The binder covered a patch on the clostridial hydrogenase maturation factor HypA where an exposed β-strand, rich in acidic and hydrophobic residues, lay beside a helix. The structures and outcomes described here were computed by a predictive model rather than measured, and real binding may differ.

Target sequence: MHELALAQQLLQVVEQTARANRLKNVVEIKIVVGEMMAVVPEALEFSFQVISQNTVAQGAKLVIEEQQALNACPQCQETYPWLEYGYRCPSCSHLGGKIIQGRDFYIDYIEGDEASSDKS

Starting sequence of the 94-residue minibinder: REILRYSLSFRMNGRDVRVALELERDGDDFEVPRVLATFDDDDRRVLEYRRNGRARFEDDEDGYSIRVALIGDQPVLAVRHENRIRLFFIRLRQ

Computed backbone of the complex, before any changes:
Amino acid sequence: MHELALAQQLLQVVEQTARANRLKNVVEIKIVVGEMMAVVPEALEFSFQVISQNTVAQGAKLVIEEQQALNACPQCQETYPWLEYGYRCPSCSHLGGKIIQGRDFYIDYIEGDEASSDKS
Amino acid sequence: REILRYSLSFRMNGRDVRVALELERDGDDFEVPRVLATFDDDDRRVLEYRRNGRARFEDDEDGYSIRVALIGDQPVLAVRHENRIRLFFIRLRQ
Repeated sequence: MHELALAQQLLQVVEQTARANRLKNVVEIKIVVGEMMAVVPEALEFSFQVISQNTVAQGAKLVIEEQQALNACPQCQETYPWLEYGYRCPSCSHLGGKIIQGRDFYIDYIEGDEASSDKS
Repeated sequence: REILRYSLSFRMNGRDVRVALELERDGDDFEVPRVLATFDDDDRRVLEYRRNGRARFEDDEDGYSIRVALIGDQPVLAVRHENRIRLFFIRLRQ
């Protein structure tokens, strides 16, 4: 299950981050998912909701930004959508290119509430 | 050695926050020699680091604090207001 594996990786990082920053809960997580990852956002949200139960991330809002996959033409330097044109530049027809975004999965931010340590 | 610049803008608890920071990489370590934070277009303090330390800025009127730290090898910008904290994962790309 591709989305379940990603949700598990995400939860591991979220829990590590929460421990390092003494969070008592996580309220929101924003991630960026490259188009080439072929992620179904609703499936990823559901998987994360399920596995985060009884963790600091229970009930956290998962904000997913889908990032378009772009090629850069090595001949004319123009960027173009990978999904529409593949590896053929629409401006100069040159074959080949370099994927410059849209193949990664990463966290933008994690937001939560700090545990109270006030004893005064 | 090279200084990398990172900036971001967001809203938190009814204020516009803009943070600009400079990162200096030295092998596996980094320093944050400069942090500038502005709130609602108001000029605010420039924060400077000691090596391998945290920069901290606190606006006593509104209770914001800003720090940069590592989680593993991942630099994280933490913006805190009261007990709410947002942790931005800094991507060091040129």

The binder's seventh strand paired with the exposed target strand, with backbone hydrogen bonds joining binder N83, I85, L87 and F89 to target E114, G112, I110 and D108, respectively. Because side chains alternate sides along a strand, binder positions 85, 87 and 89 faced the target's helix and adjoining loop, while 84, 86 and 88 lay over the other face of the sheet.

## Mutant 1: R93→H

Binder R93 sat in the tail after the pairing strand and made no lasting contact with the target. With histidine there, predicted binding was essentially unchanged. The new side chain found no partner either, so the positive charge at this position probably contributed little.

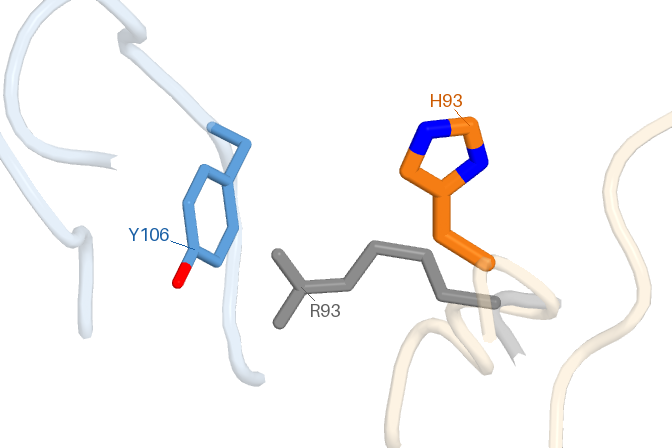
R93→H is shown near target Y106, with the old side chain in gray, the new one in orange and the target in blue. These views use one predicted model apiece and draw its polar contacts as dashes; the description keeps to bonds found in a majority of the models.

## Mutant 2: M12→E/I90→V

Neither M12, in the binder's first strand, nor I90, in the pairing strand, had a steady partner on the target. The double mutant was computed to be about neutral. E12 and V90 also stayed out of contact, a reminder that even a residue within the pairing strand need not touch the target.

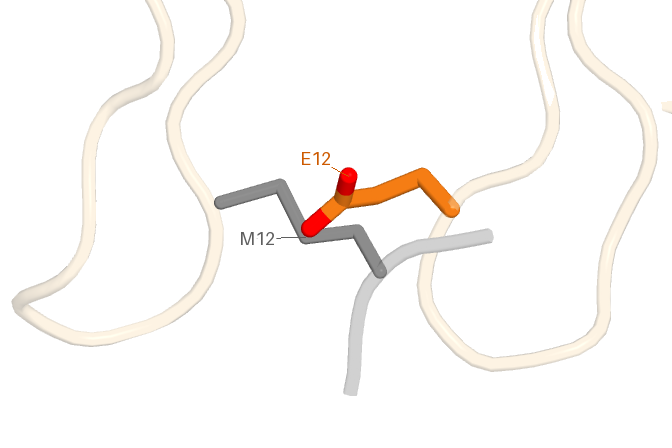
M12→E is shown with no target residue close enough to draw.

## Mutant 3: F88→Y

Binder F88 rested against target Y109, and this mutation added a hydroxyl to its ring. Computed binding stayed about level. Y88 leaned on the same tyrosine and gained no hydrogen bond, which suggests that the two rings did the same job.

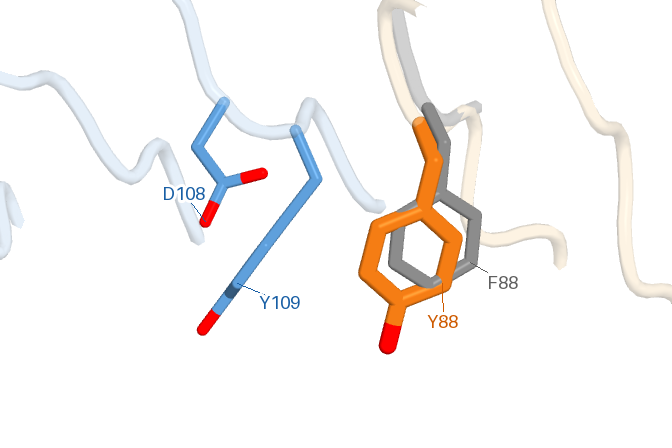
F88→Y is shown beside target D108 and Y109.

## Mutant 4: R86→N/L87→V

In the middle of the pairing strand, binder R86 formed salt bridges with target E28 and E111 and lay against Y109. Its neighbor L87 touched N21 on the target helix. Shortening both gave a design comparable to the running best by the score.

N86 kept only a contact with target E111, and binder R84 lost touch with target V27. V87 retained the backbone bond to target I110 and met T17 in place of N21. Either the salt bridges were worth little, or the valine offset their loss.

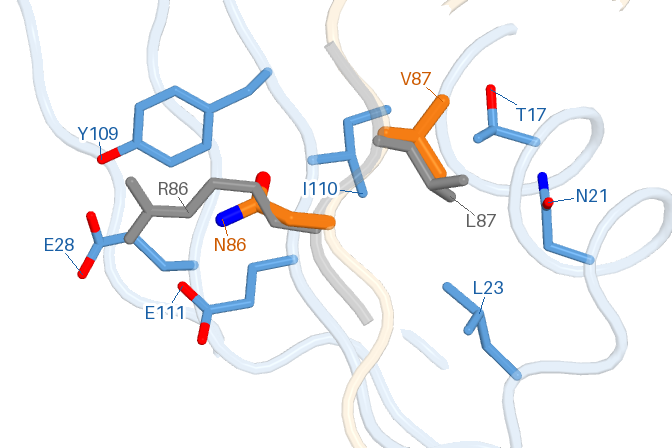
R86→N/L87→V is shown among target T17, N21, E28, Y109 and E111.

## Mutant 5: R84→S/R86→T

Binder R84 formed salt bridges with target E111 and D113 and lay against V27 and G112, while R86 paired with target E28 and E111. Replacing both with small, uncharged residues was predicted to destabilize the complex, and the starting design remained the running best.

S84 only grazed the target, and T86 touched Y109 and E111 without a charge to offer. Stripping both positive charges from this acidic patch was the likely cause, although the cost could not be divided between the mutations.

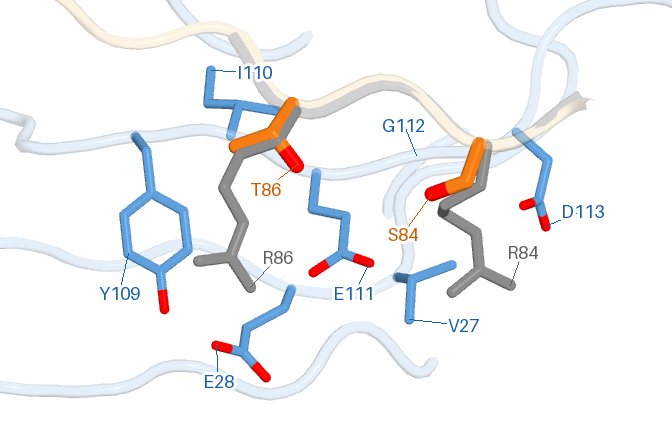
R84→S/R86→T is shown with target V27, E28, Y109, E111 and D113.

## Mutant 6: R86→K/L87→N

Lysine replaced the binder arginine that bridged target E28 and E111, and asparagine replaced the leucine resting on target N21. Predicted binding hardly moved.

K86 kept the salt bridge to E111 but not the one to E28. N87 hydrogen-bonded to target N21 and touched T17, and binder I85 also came against N21. A new hydrogen bond often brings little net gain, since both partners must first give up water, and that may have applied here.

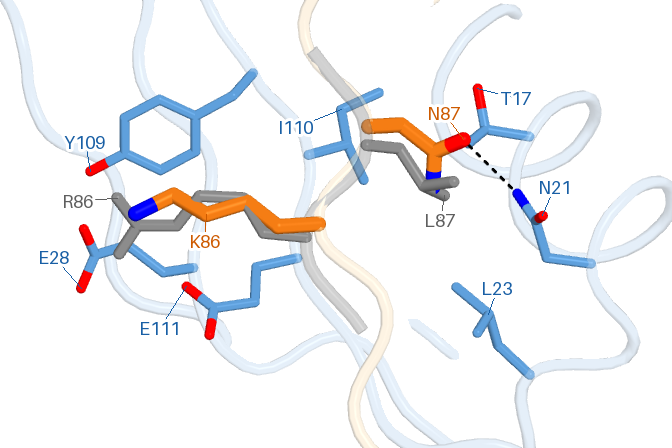
R86→K/L87→N is shown with target T17, N21, E28, Y109 and E111.

## Mutant 7: P33→R/L87→V

Binder P33 lay in the third strand without a steady target contact, whereas L87 touched target N21 and bonded to the backbone of I110. Computed binding went up, and this mutant became the running best, carrying both mutations forward.

V87 kept the backbone bond and settled against target T17, while R33 did not engage the target. Valine favors β-strands and proline tends to disrupt them, so either mutation may have steadied the binder's sheet. Neither was tested alone, and the same valine had brought no net gain alongside R86→N.

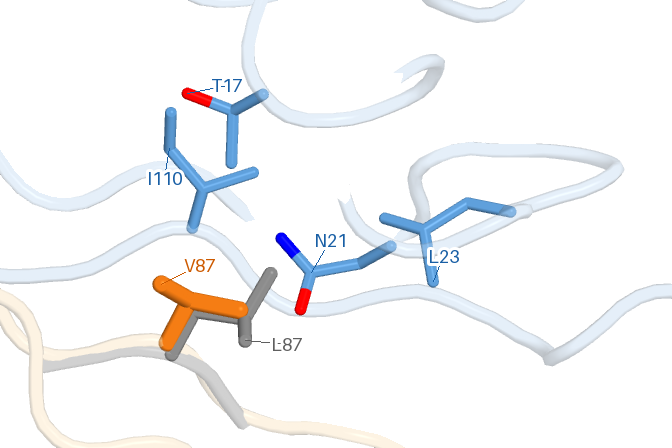
L87→V is shown facing target T17, N21, L23 and I110.

## Mutant 8: I71→E/R86→Q

From the binder's fifth strand, I71 leaned on Q16, T17 and A20 of the target helix. In the running best, binder R86 touched target Y109 and formed a salt bridge with E111 only. Together, the mutations were computed to be neither favorable nor unfavorable.

E71 hydrogen-bonded to target T17 and N21 and still touched A20, Q86 hydrogen-bonded to target E111, and V87 picked up target N21. The new interactions seemed to be a roughly even trade for the old.

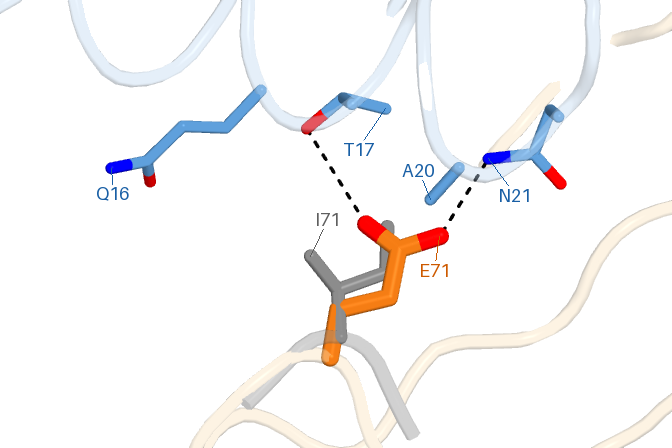
I71→E is shown beside target Q16, T17, A20 and N21.

## Mutant 9: F88→W/F89→V

Binder F88 lay on target Y109, while F89 reached between helix and strand to touch target V13, T17, I107 and I110. When the first was enlarged and the second shrunk, predicted binding was greatly reduced.

V89 preserved the backbone bond to target D108, but of its former side-chain partners only I107 remained. Added contacts, from binder W88 to target D108, R86 to E28 and V87 to N21, did not compensate. An emptied hydrophobic pocket was the most plausible cause, though the bulky tryptophan could have shared the blame.

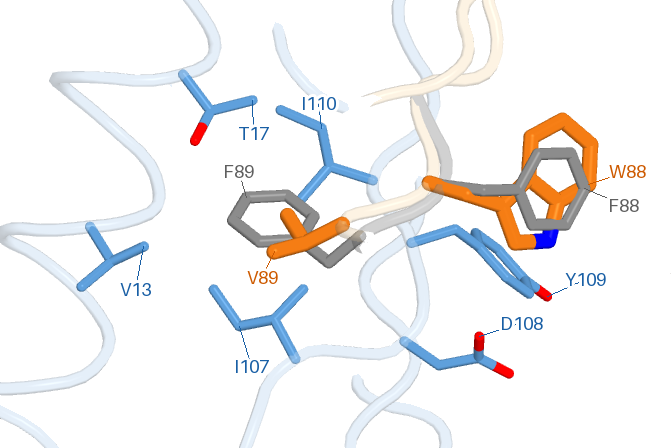
F88→W/F89→V is shown with target V13, T17, I107, D108, Y109 and I110.

## Mutant 10: R84→K

Binder R84 spanned target V27, E111, G112 and D113, with salt bridges to both acids. The lysine mutant was on a par with the running best by the score. K84 held only the bridge to D113, and binder V87 gained a contact with target N21. A positive charge here may therefore have been enough, without arginine's broader reach.

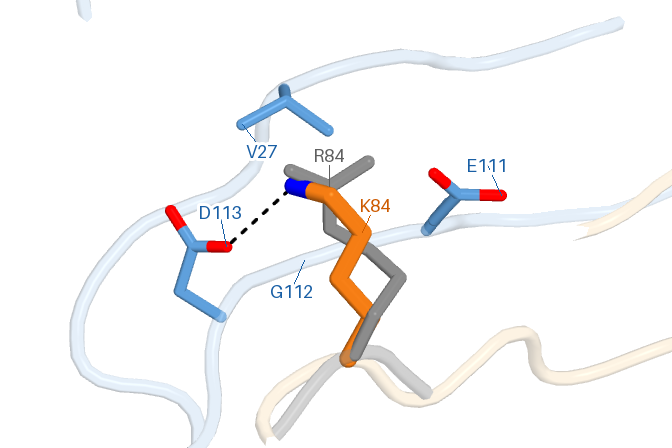
R84→K is shown next to target V27, E111, G112 and D113.

## Mutant 11: P75→A

P75 sat in the binder's sixth strand and had no persistent contact with the target. Alanine in its place was predicted to stabilize the complex, and it joined R33 and V87 in the new running best.

A75 made no steady contact either, and binder I71 even lost its hold on target Q16, T17 and A20, so the contacts did not explain the gain. Proline lacks a backbone amide hydrogen and restricts the chain's geometry, and removing it may have made the sheet behind the pairing strand more regular.

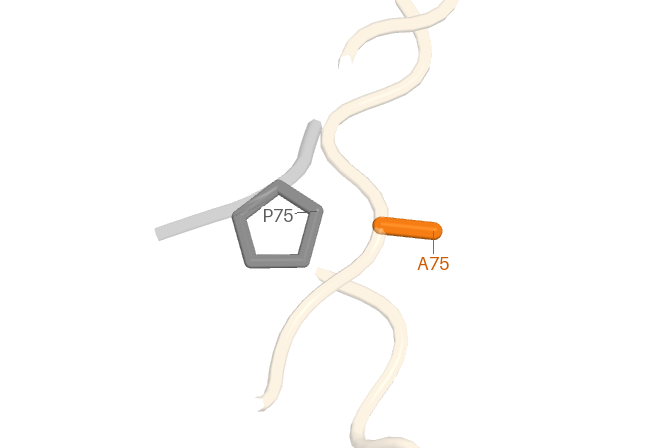
P75→A is shown with no target residue near enough to appear.

## Mutant 12: S65→E/I85→V

Binder S65, in the fifth strand, had no regular target partner. I85 touched target L23 and E114 and bonded to the backbone of G112. Computed binding held steady with the two mutations. E65 made no contact, and V85 lost E114 but kept L23 and the backbone bond, which were probably the more useful interactions.

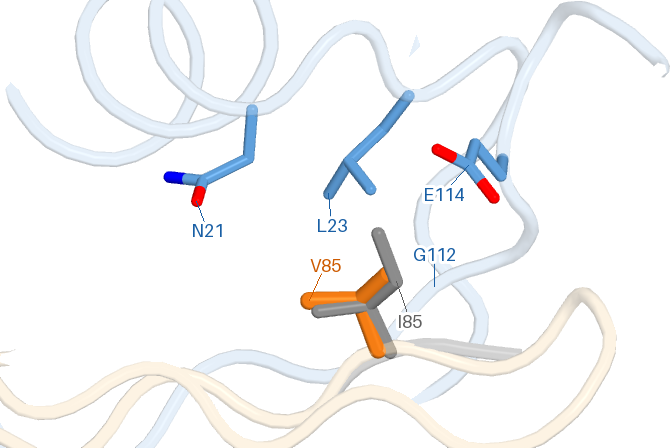
I85→V is shown with target N21, L23, G112 and E114.

## Mutant 13: I85→V/F88→L

This pair trimmed both faces of the binder's pairing strand, where I85 met target L23 and E114 and F88 met target Y109. The predicted stability of the complex remained much the same.

V85 again kept L23 and its backbone bond, L88 only brushed target D108 and Y109, and binder V87 gained target N21. Close aromatic contact at position 88 appeared to be dispensable.

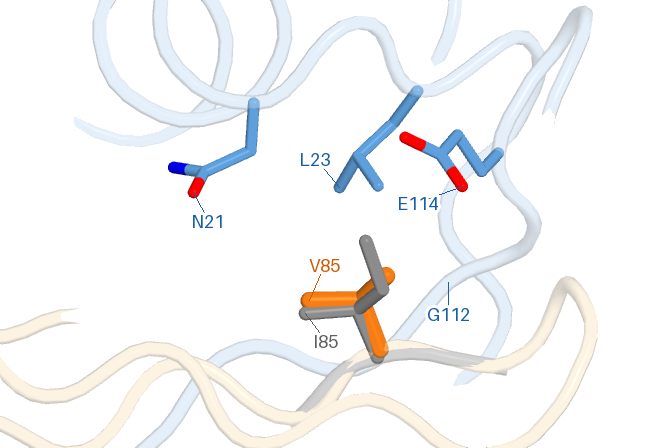
The I85→V mutation of this pair is shown among target N21, L23, G112 and E114.

## Mutant 14: F88→L

Here the binder ring that lay on target Y109 was replaced with nothing else changed. The mutation was computed to make no appreciable difference. This time L88 did rest against Y109, suggesting that an aliphatic side chain could stand in for the aromatic one.

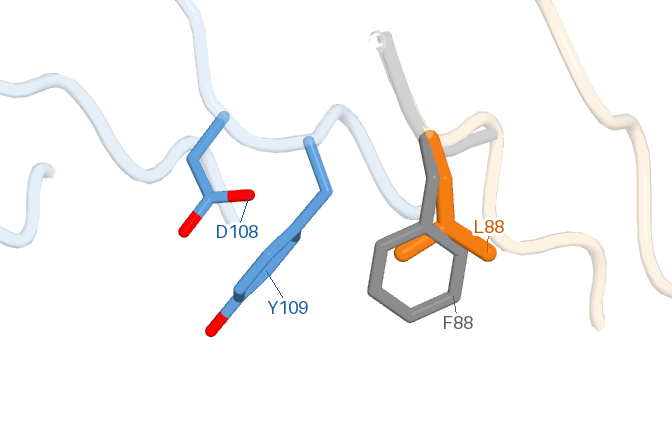
F88→L is shown alongside target D108 and Y109.

## Mutant 15: I85→V

On its own, this mutation removed a single carbon from the binder side chain touching target L23 and E114. Predicted binding was effectively unaltered. V85 retained L23 and the backbone bond to target G112, as in both double mutants, supporting the inference that its contact with E114 mattered little.

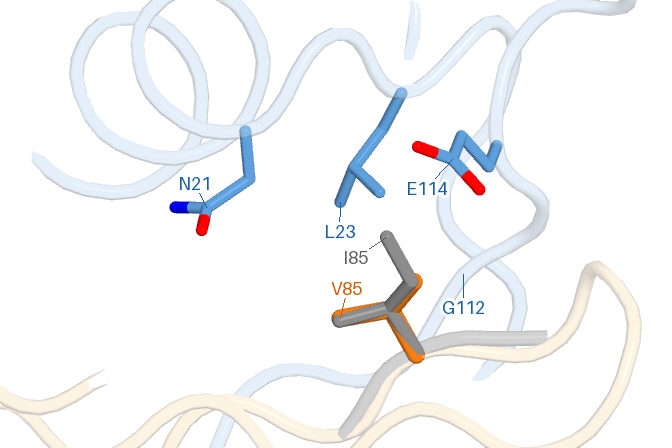
The single mutation I85→V is shown near target N21, L23, G112 and E114.

## Mutant 16: E48→R

E48 occupied a binder loop with no sustained target contact. Reversing its charge left the design neither superior nor inferior by the score. R48 found no partner, so extra positive charge outside the interface apparently offered little, even against an acidic site.

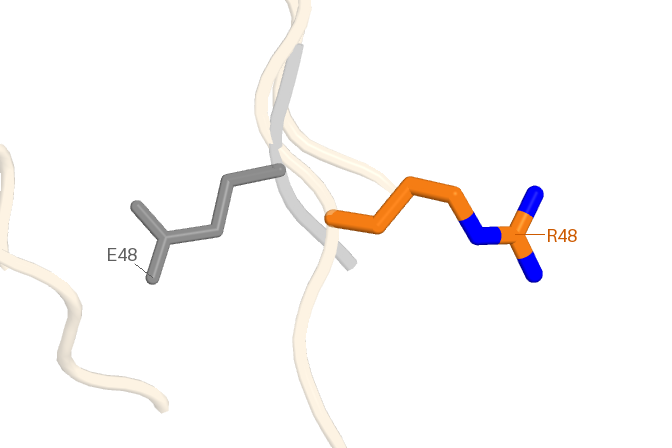
E48→R is shown with no target residue within drawing distance.

## Mutant 17: R86→E/V87→F

Binder R86 formed a salt bridge with target E111 and touched Y109, while V87 sat against target T17 and bonded to the backbone of I110. The combination was computed to be strongly unfavorable and was not kept.

The binder could no longer be placed reliably on the target, so no new contacts could be read. Glutamate may have been repelled by target E28 and E111, and phenylalanine may have been too large for the space beside the helix. Either or both could have upset the strand pairing.

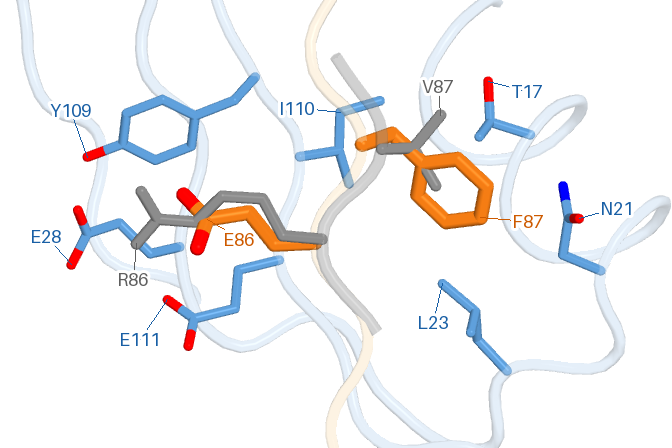
R86→E/V87→F is shown with target T17, N21, E28, Y109, I110 and E111.

## The final design and the target's preferences

The overall best was mutant 11, which carried P33→R/P75→A/L87→V. It was far superior to the starting design by the score, and its interface was predicted with confidence.

Final sequence: REILRYSLSFRMNGRDVRVALELERDGDDFEVRRVLATFDDDDRRVLEYRRNGRARFEDDEDGYSIRVALIGDQAVLAVRHENRIRVFFIRLRQ

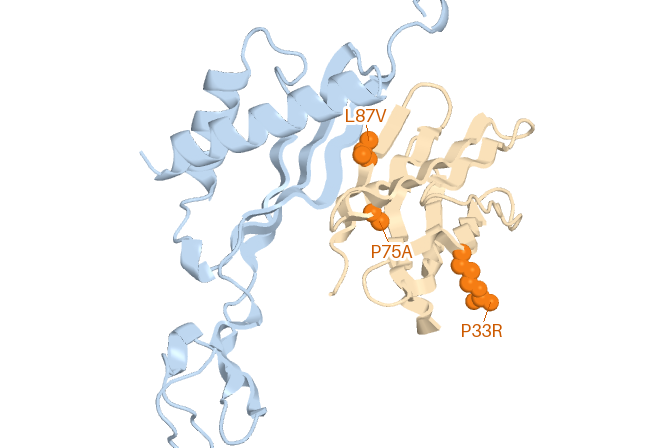
The whole final complex is shown with the target in pale blue, the binder in pale orange and the side chains that differ from the start as orange spheres.

The predictions favored a binder whose residues 83 to 89 paired, backbone to backbone, with target D108 to E114. Binder R67 flanked this pairing with a hydrogen bond to target N21, and R91 with a salt bridge to target D104, though neither was varied. Both improvements removed a proline from a supporting strand, but only P75→A was isolated.

Toward the target helix, the predictions accepted isoleucine or valine at binder position 85 and favored a modest side chain at 87, with valine in the best design. At 89 they favored keeping phenylalanine against target T17, I107 and I110. On the other face, binder position 88 accepted phenylalanine, tyrosine or leucine, and 84 accepted arginine or lysine. Position 86 tolerated lysine or a neutral amide in double mutants that retained R84.

The changes to avoid, each computed as a pair, were removing both positive charges at 84 and 86, shrinking 89 while enlarging 88, and placing an acid at 86 beside a bulky ring at 87.